The site on this DUF4189 domain-containing protein from Hyphomicrobium sp. mixes two kinds of chemistry. Its helices expose nonpolar side chains among lysines and glutamates, and an adjoining loop carries an arginine. A binder has to cover the greasy surface without stripping water from charged groups that it then leaves unpaired. Every structure and outcome described here is a prediction, and none rests on a binding measurement.

The target sequence is: MGHAQSLLPAKEAGARYGQALGAIEICIGSKLTAKAEELKSTYSDSNAETFTTEAAKVFQAWAAVKNCNRAKDPNQCKIIMDKSCTAAFAEIGPTGTAYPGLLEPPQNERDPASQSP

The starting design, a 94-residue minibinder, is: MSKKKNKKIDKEVLISLGKLYLLNEGMESGLISFDEALDGLDEIMDSVAKILDSSDVTAEEFIERLEERISELDSSAAKYFGRMFIFFVEDKYQ

A model of the two together, with the target as the first chain:
């Protein structure tokens, strides 16, 4: 039995995993989920290679954003990082439109914090 | 008038898309650095700005058409790089 509905093609799944890897690098406090780890382990043999290759390519694109260095307009880098992070949650966050549940938001809403005196 | 505006949008969108794709390919292959790719984005921005400032094409119309074309790309990395460019356009014109 596959996950949720049907198994994504390895390339598409790899792309979303790579997006999640990139998002945790620039979206402060976000984390990969168990679902993302399961997604990675779903593919074997040539499909695992396709998954890994595409994930690396997408992660490299995100790493480029993290290394953004614009001396004349450093705010440009911040804006693209912020918008990229917003898009990641919209697409792969808990209710993500592309693949829900790969990326977990910052844990500031955990219930133990509400009991602090 | 509307047909002429649509041709203008389509032309600039296709030009921008081609440049974005080549910049991404250059980065993926190691031919250019990320900083060089950002210089390329600035050049694309300058070209787009000239069209937006001198015609009846709005940034919103340009972005909608560019987003449509980006979504059709077969490279996830190129799609992401193209979306970074859209973020710059949105920031500059909103």
């Amino acid at each position: 039995m596959g996950h949720a509905q049907s198994l994504l093609p390895a390339k598409e799944a790899g792309a979303r995993y790579g997006q999640a890897l990139g998002a945790i690098e620039i979206c402060i406090g976000s984390k990969l989920t168990a679902k993302a780890e399961e997604l990675k382990s779903t593919y074997s043999d040539s499909n695992a290679e396709t998954f890994t290759t595409e994930a690396a390519k997408v992660f490299q694109a995100w790493a480029a954003v993290k290394n953004c260095n614009r001396a004349k307009d450093p705010n440009q880098c911040k804006i693209i990082m912020d918008k990229s992070c917003t898009a990641a949650f919209a697409e792969i966050g808990p209710t993500g439109t592309a693949y829900p549940g790969l990326l977990e938001p910052p844990q500031n809403e955990r219930d133990p914090a509400s009991q602090s005196p | 008038m509307s047909k002429k505006k649509n041709k203008k949008i389509d032309k600039e969108v296709l030009i921008s898309l081609g440049k974005l794709y080549l910049l991404n390919e250059g980065m993926e292959s190691g031919l250019i650095s990320f900083d060089e790719a950002l210089d390329g984005l600035d050049e694309i921005m300058d070209s787009v700005a000239k069209i937006l400032d001198s015609s009846d094409v709005t940034a919103e119309e340009f972005i909608e058409r560019l987003e449509e074309r980006i979504s059709e790309l077969d490279s996830s990395a190129a799609k992401y790089f193209g979306r970074m460019f859209i973020f710059f356009v949105e920031d500059k014109y909103q």

The binder meets the target with helices 2 and 4. On helix 2, F34 rests against target A64 and C68, while L38 and the acidic D35, D39 and D42 gather around target R70. On helix 4, Y80, M84, F87, F88 and D91 lie along target W62, Q76, I79, I80 and K83. Binder R83 forms a salt bridge with target E91, and binder E90 with target K83. Each mutant is made from the running best, initially this design, and compared with it.

The first mutant, Y80F on helix 4, is predicted to bind more tightly. The tyrosine lies against target W62, whereas the phenylalanine also reaches target A61 and V65. The mutation removes only a hydroxyl, a group that is costly to bury without a hydrogen-bond partner, so the plain ring probably settles more comfortably into this nonpolar patch. Y80F is carried forward.

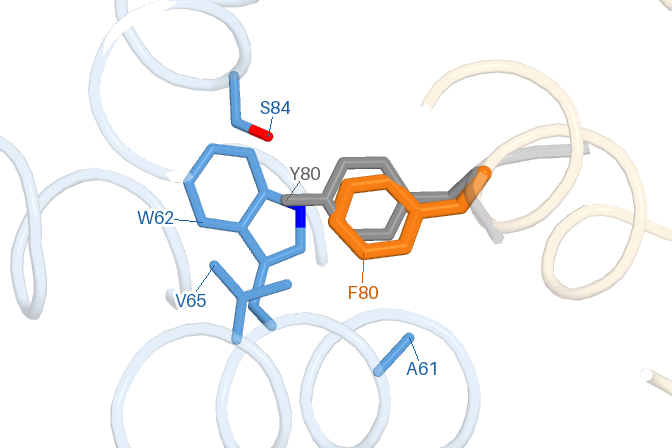
Y80F, with the old side chain in gray, the new one in orange, and target A61, W62, V65 and S84 in blue. Only one of the repeated predictions is pictured each time, with dashes for its possible hydrogen bonds; the text goes by what most predictions agree on, which may be fewer bonds.

With D35T on helix 2, the design is predicted to bind far more weakly. The aspartate holds target R70 through both a salt bridge and a backbone hydrogen bond. Threonine has no charge, and its branched β-carbon is less suited to a helix. Either could matter, but the mutant has no reliable placement on the target to inspect. D35 stays.

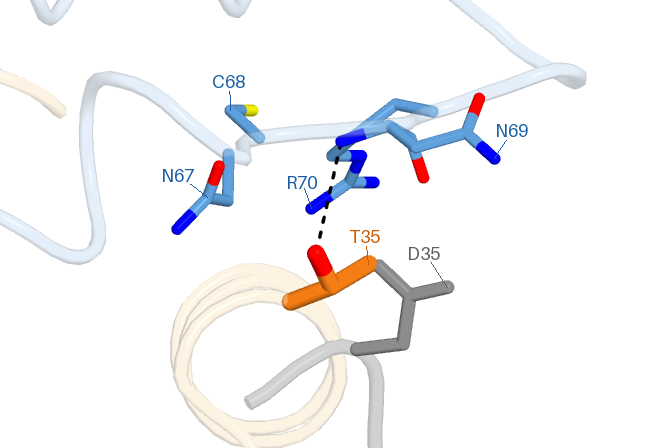
D35T beside target N67, C68, N69 and R70.

L38E/F87K changes both helices, and predicted binding is much weaker. In the running best, L38 touches target R70 and I80, and F87 covers target K83 and S84. Charges now replace both nonpolar side chains, and no convincing complex emerges. This mutant alone cannot apportion the loss, and neither mutation is kept.

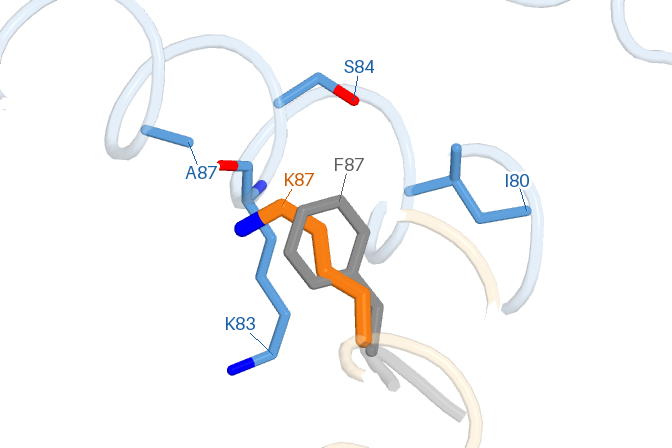
F87K from L38E/F87K, laid onto the earlier design's pose, with target I80, K83, S84 and A87.

F80L is predicted to bind far more weakly than the running best. Leucine is still hydrophobic, yet the binder's position becomes uncertain. A reasonable inference is that spanning target A61, W62 and V65 takes the broad, flat face of a ring, which a shorter branched chain cannot supply.

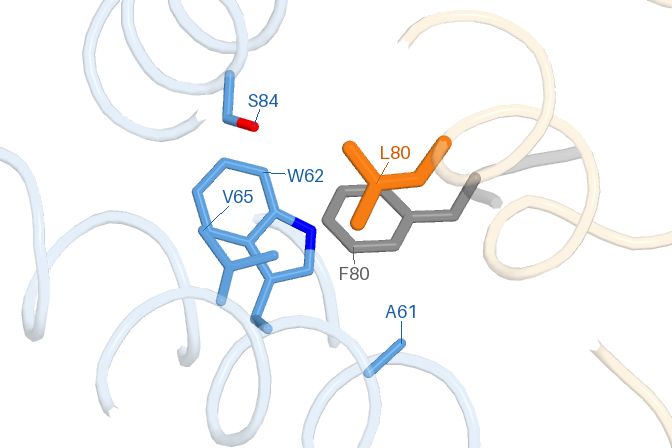
F80L among target A61, W62, V65 and S84.

At the same position, F80H gives a design predicted to bind more weakly. Histidine keeps contact with target A61 and W62 and adds a hydrogen bond to W62, but no longer reaches V65. Elsewhere, binder D35 loses its salt bridge to target R70 and comes to rest against target N69, hydrogen bonding to its backbone. Backbone hydrogen bonds from binder D74 to target K11 and from binder S76 to target E54 also disappear. The new bonds apparently do not repay these losses and the poorer cover given by a smaller, more polar ring. F80 is retained.

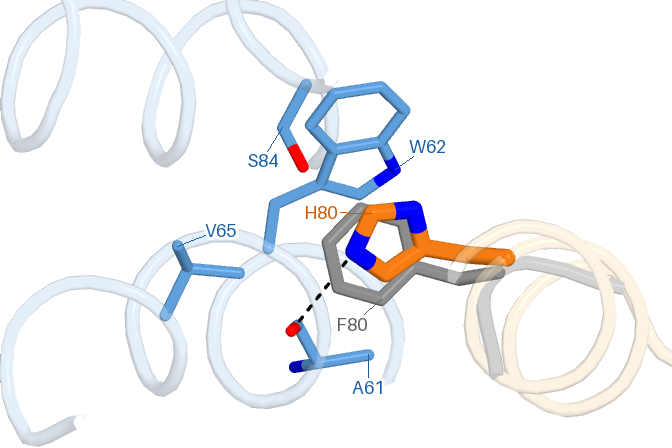
F80H with target A61, W62, V65 and S84.

Predicted binding falls sharply with D35Y. Tyrosine can stack against an arginine in principle, but it cannot reproduce the aspartate's charge pairing with target R70, and this mutant has no dependable bound model. Small and large neutral replacements both fare badly, which suggests that the charge matters.

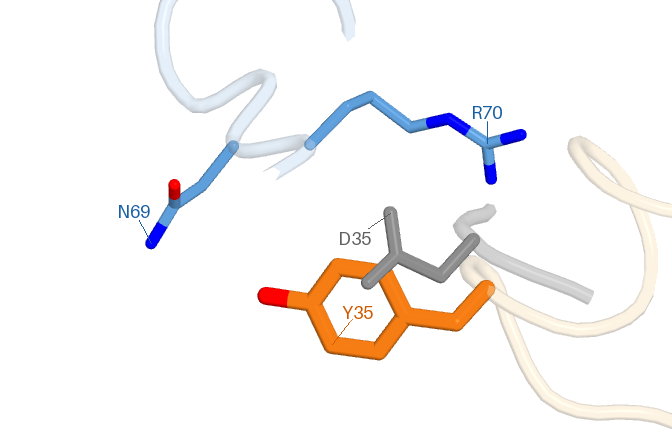
D35Y overlaid on the earlier design's pose, near target N69 and R70.

D91I, near the end of helix 4, is predicted to bind much more weakly. The aspartate lies against target I79, so isoleucine might seem a natural partner, yet the complex can no longer be modelled with confidence. The contact does not explain this result. Aspartate stays in the running best.

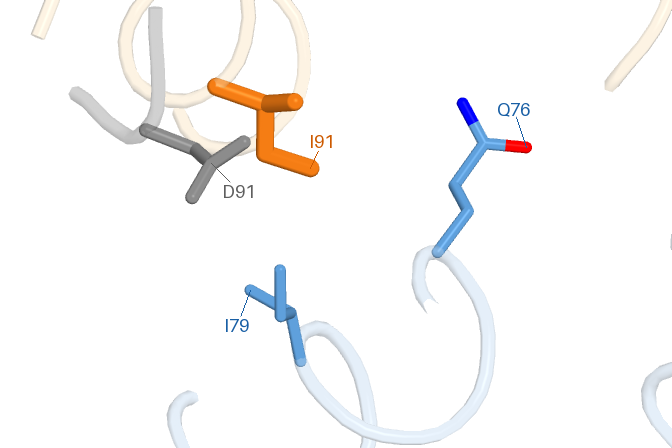
D91I next to target Q76 and I79.

The mutation L38Q also leaves the design predicted to bind far more weakly. Leucine sits against target R70 and I80, where it can meet the hydrocarbon parts of both. Glutamine is of similar size but ends in a polar amide. With no trustworthy structure for the mutant, the likeliest reading is that this spot needs a nonpolar side chain.

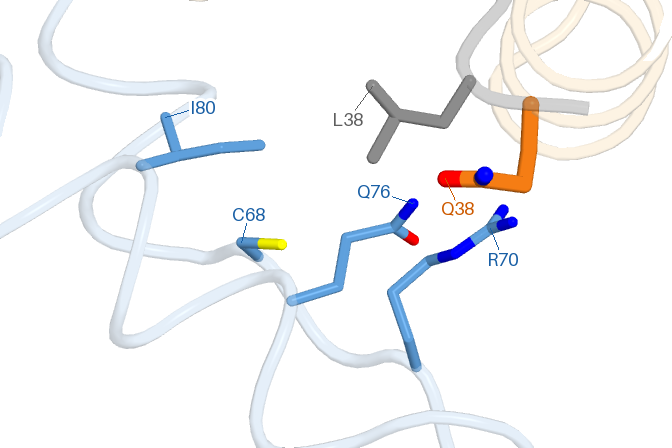
L38Q laid onto the earlier design's pose, with target C68, R70, Q76 and I80.

On its own, F87K is predicted to bind much more weakly. The ring that covers target K83 and S84 gives way to a flexible, positive chain, which may be repelled by that target lysine, and the bound arrangement is left unresolved. Each half of L38E/F87K is therefore damaging without the other.

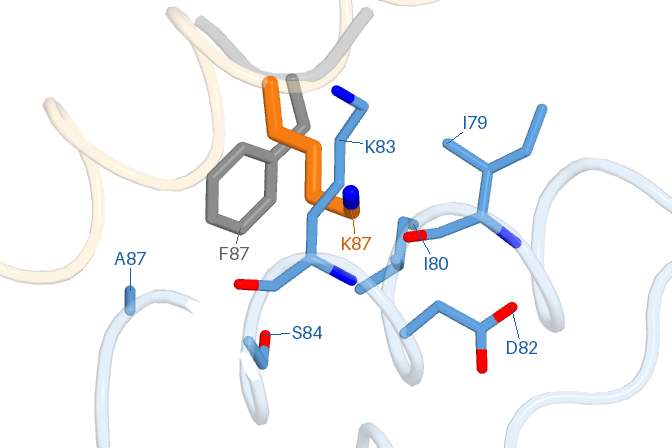
F87K overlaid on the earlier design's pose, with target I79, I80, D82, K83, S84 and A87.

For D35E, the prediction is weaker binding. Glutamate keeps the charge that pairs with target R70 but carries it one methylene farther out, and the binder again lacks a well-defined position. The loss is milder than with threonine or tyrosine, suggesting that charge helps and that aspartate's shorter reach matters too. The running best is unchanged.

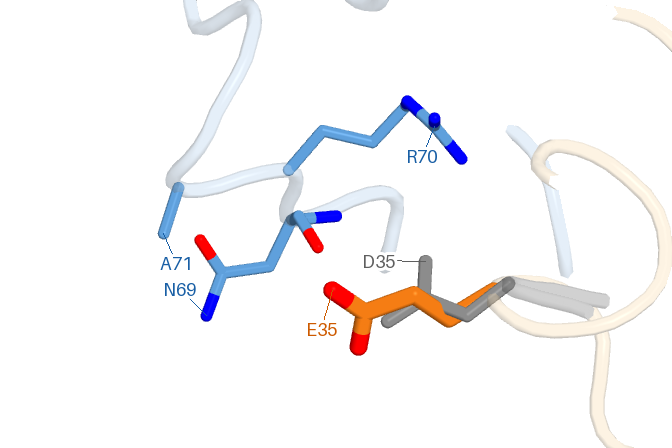
D35E beside target N69, R70 and A71.

One turn along helix 2, D39L is predicted to bind far more weakly. D39 also forms a salt bridge with target R70, which leucine cannot do, and no credible complex results. The acids around this arginine do not seem to be spares for one another, and D39 is kept.

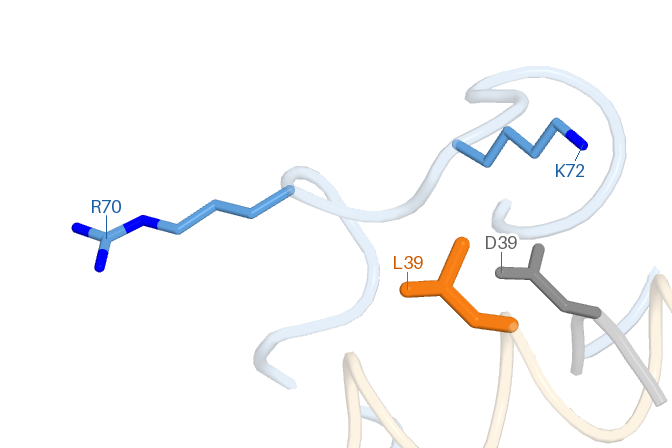
D39L with target R70 and K72.

F80M/R83E brings a large drop in predicted binding. Methionine replaces the ring on target A61, W62 and V65 with a flexible chain, while glutamate reverses the charge that pairs with target E91. Both poorer packing and repulsion are plausible, but the modelled complex is unreliable and the two effects cannot be separated. Neither mutation is adopted.

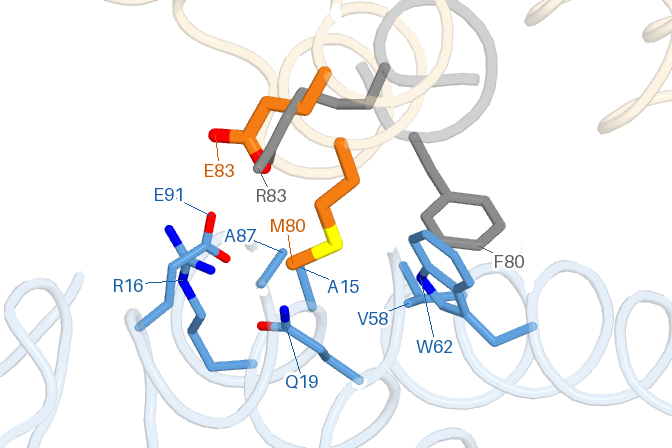
F80M/R83E with target residues including V58, W62, A87 and E91.

R83K is predicted to bind far more weakly as well. Lysine preserves the positive charge facing target E91, yet the binder finds no clear placement. Arginine reaches farther, and its flat guanidinium group can engage both oxygens of a carboxylate, so this salt bridge may depend on geometry as well as charge. R83 stays.

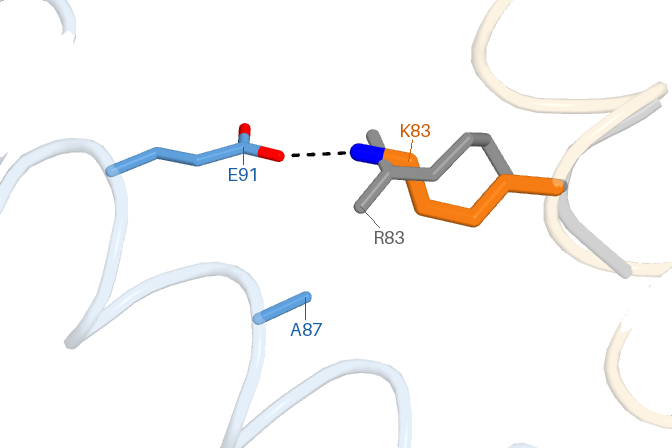
R83K near target A87 and E91.

With F87K/F88Y, predicted binding is again much weaker. F87 normally covers target K83 and S84, and F88 lies against target Q76 and I80; the mutant's contacts cannot be read reliably. Because F87K alone already causes a large loss, this result says little about tyrosine at binder position 88. The pair is dropped.

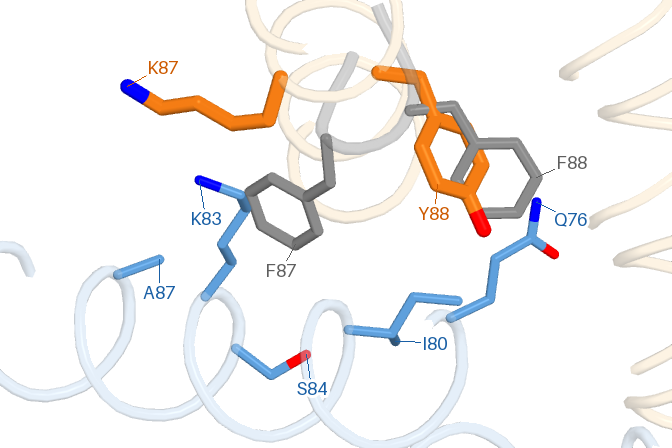
F87K/F88Y with target Q76, I80, K83, S84 and A87.

The helix 2 mutant D35F/L38T is predicted to bind far more weakly. It removes an acid that pairs with target R70 and shortens the side chain touching target R70 and I80, leaving no firm binding geometry. This agrees with the earlier single mutations at both positions, though it does not show which change costs more.

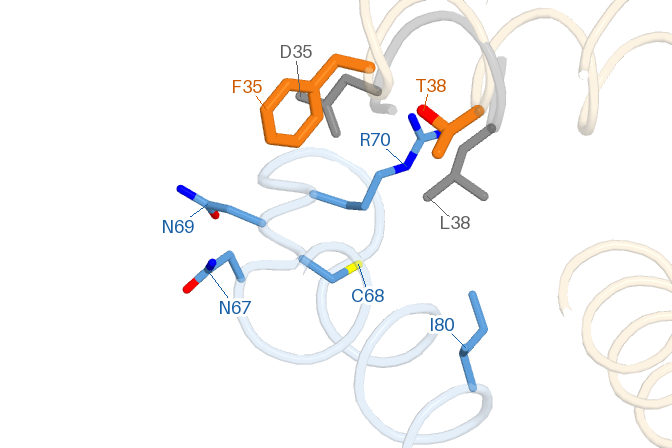
D35F/L38T laid onto the earlier design's pose, with target N67, C68, N69, R70 and I80.

F34T/R83Y weakens predicted binding greatly. In the running best, F34 spreads over target A64, V65 and C68, a surface that threonine is probably too small to cover. Tyrosine, meanwhile, cannot replace the salt bridge from binder R83 to target E91. The complex is poorly defined, the contribution of F34T is not isolated, and both original residues stay.

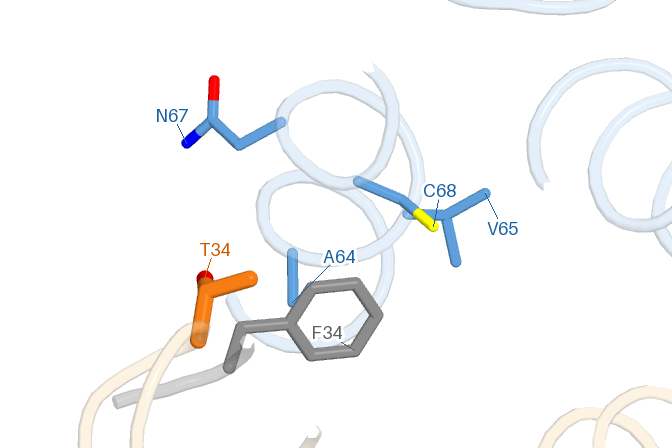
F34T from F34T/R83Y, beside target A64, V65, N67 and C68.

F87M is predicted to bind much more weakly. Methionine brings no charge to the surface formed by target K83 and S84, yet like lysine it yields no dependable complex. Repulsion alone therefore cannot account for both results. What the two replacements share is loss of the rigid ring, which probably provides the fit here.

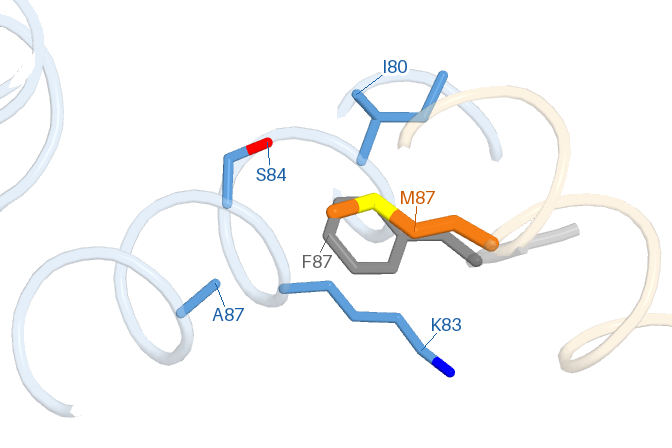
F87M among target I80, K83, S84 and A87.

At the neighbouring position, F88L is predicted to bind far more tightly. Leucine keeps the phenylalanine's contacts with target Q76 and I80 and also reaches target I79. A compact, branched side chain seems to nest among these residues better than a wide ring. The same exchange is harmful at binder position 80, a reminder that a substitution has to be judged against the local surface. F88L joins Y80F in the running best.

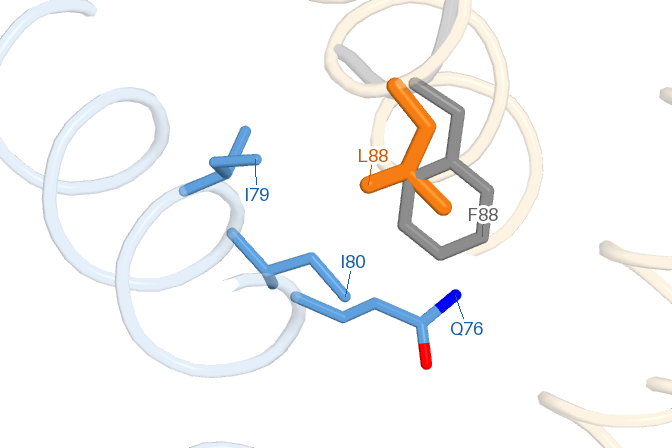
F88L with target Q76, I79 and I80.

S76A/M84I, both on helix 4, gives a design predicted to bind more tightly. Serine touches and hydrogen bonds to target E54, whereas alanine only grazes target A15, E54 and V58. Methionine contacts target V65 and I80, while isoleucine keeps only I80, and binder L88 loses its contact with target I79. These thinner contacts do not explain the gain. Alanine's preference for helices or isoleucine's lower flexibility might contribute, but neither mutation can be credited separately. Both are carried forward.

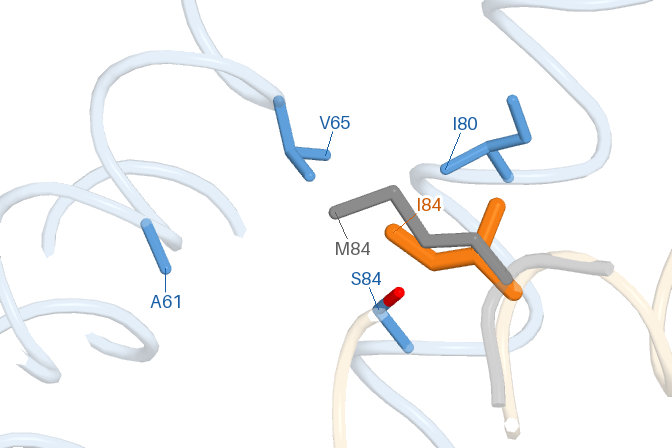
M84I from S76A/M84I, with target A61, V65, I80 and S84.

The best design overall is S76A/Y80F/M84I/F88L, which has a confidently modelled interface and is predicted to bind far more tightly than the starting design.

Its sequence is: MSKKKNKKIDKEVLISLGKLYLLNEGMESGLISFDEALDGLDEIMDSVAKILDSSDVTAEEFIERLEERISELDSAAAKFFGRIFIFLVEDKYQ

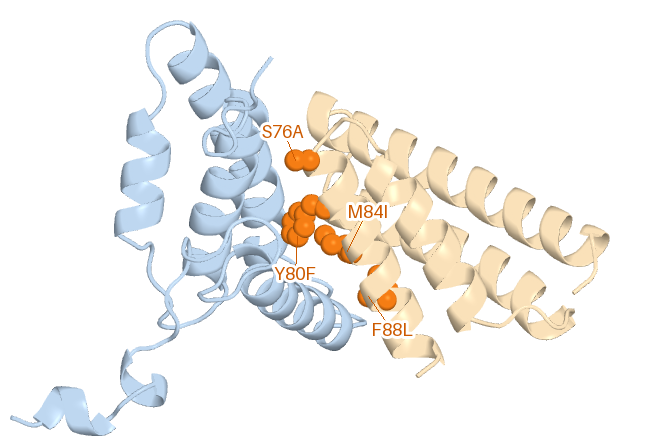
The whole final complex, with the target in pale blue, the binder in pale orange and the side chains that differ from the start as orange spheres.

Against this target, the predictions favor closely fitted nonpolar side chains flanked by specific charge pairs. On binder helix 2, that means aspartates at 35 and 39 facing target R70, with leucine at 38 against target R70 and I80. Binder D42 also pairs with that arginine, and F34 covers target A64, V65 and C68, though neither is tested alone.

On helix 4, they favor phenylalanine at 80, over target A61, W62 and V65, and at 87, over target K83, S84 and A87. Position 88 does better with leucine against target Q76 and I80, and position 83 calls for arginine opposite target E91. Alanine at 76 and isoleucine at 84 are favored as a pair, and aspartate is preferred to isoleucine at 91; the salt bridge from binder E90 to target K83 persists but is untested. The predictions argue against removing or lengthening the tested acids near target R70, putting polar groups at binder positions 38 or 80, and trading the rings at 80 or 87 for open chains. Even conservative exchanges such as D35E and R83K carry a predicted cost, so shape deserves as much attention as chemical class.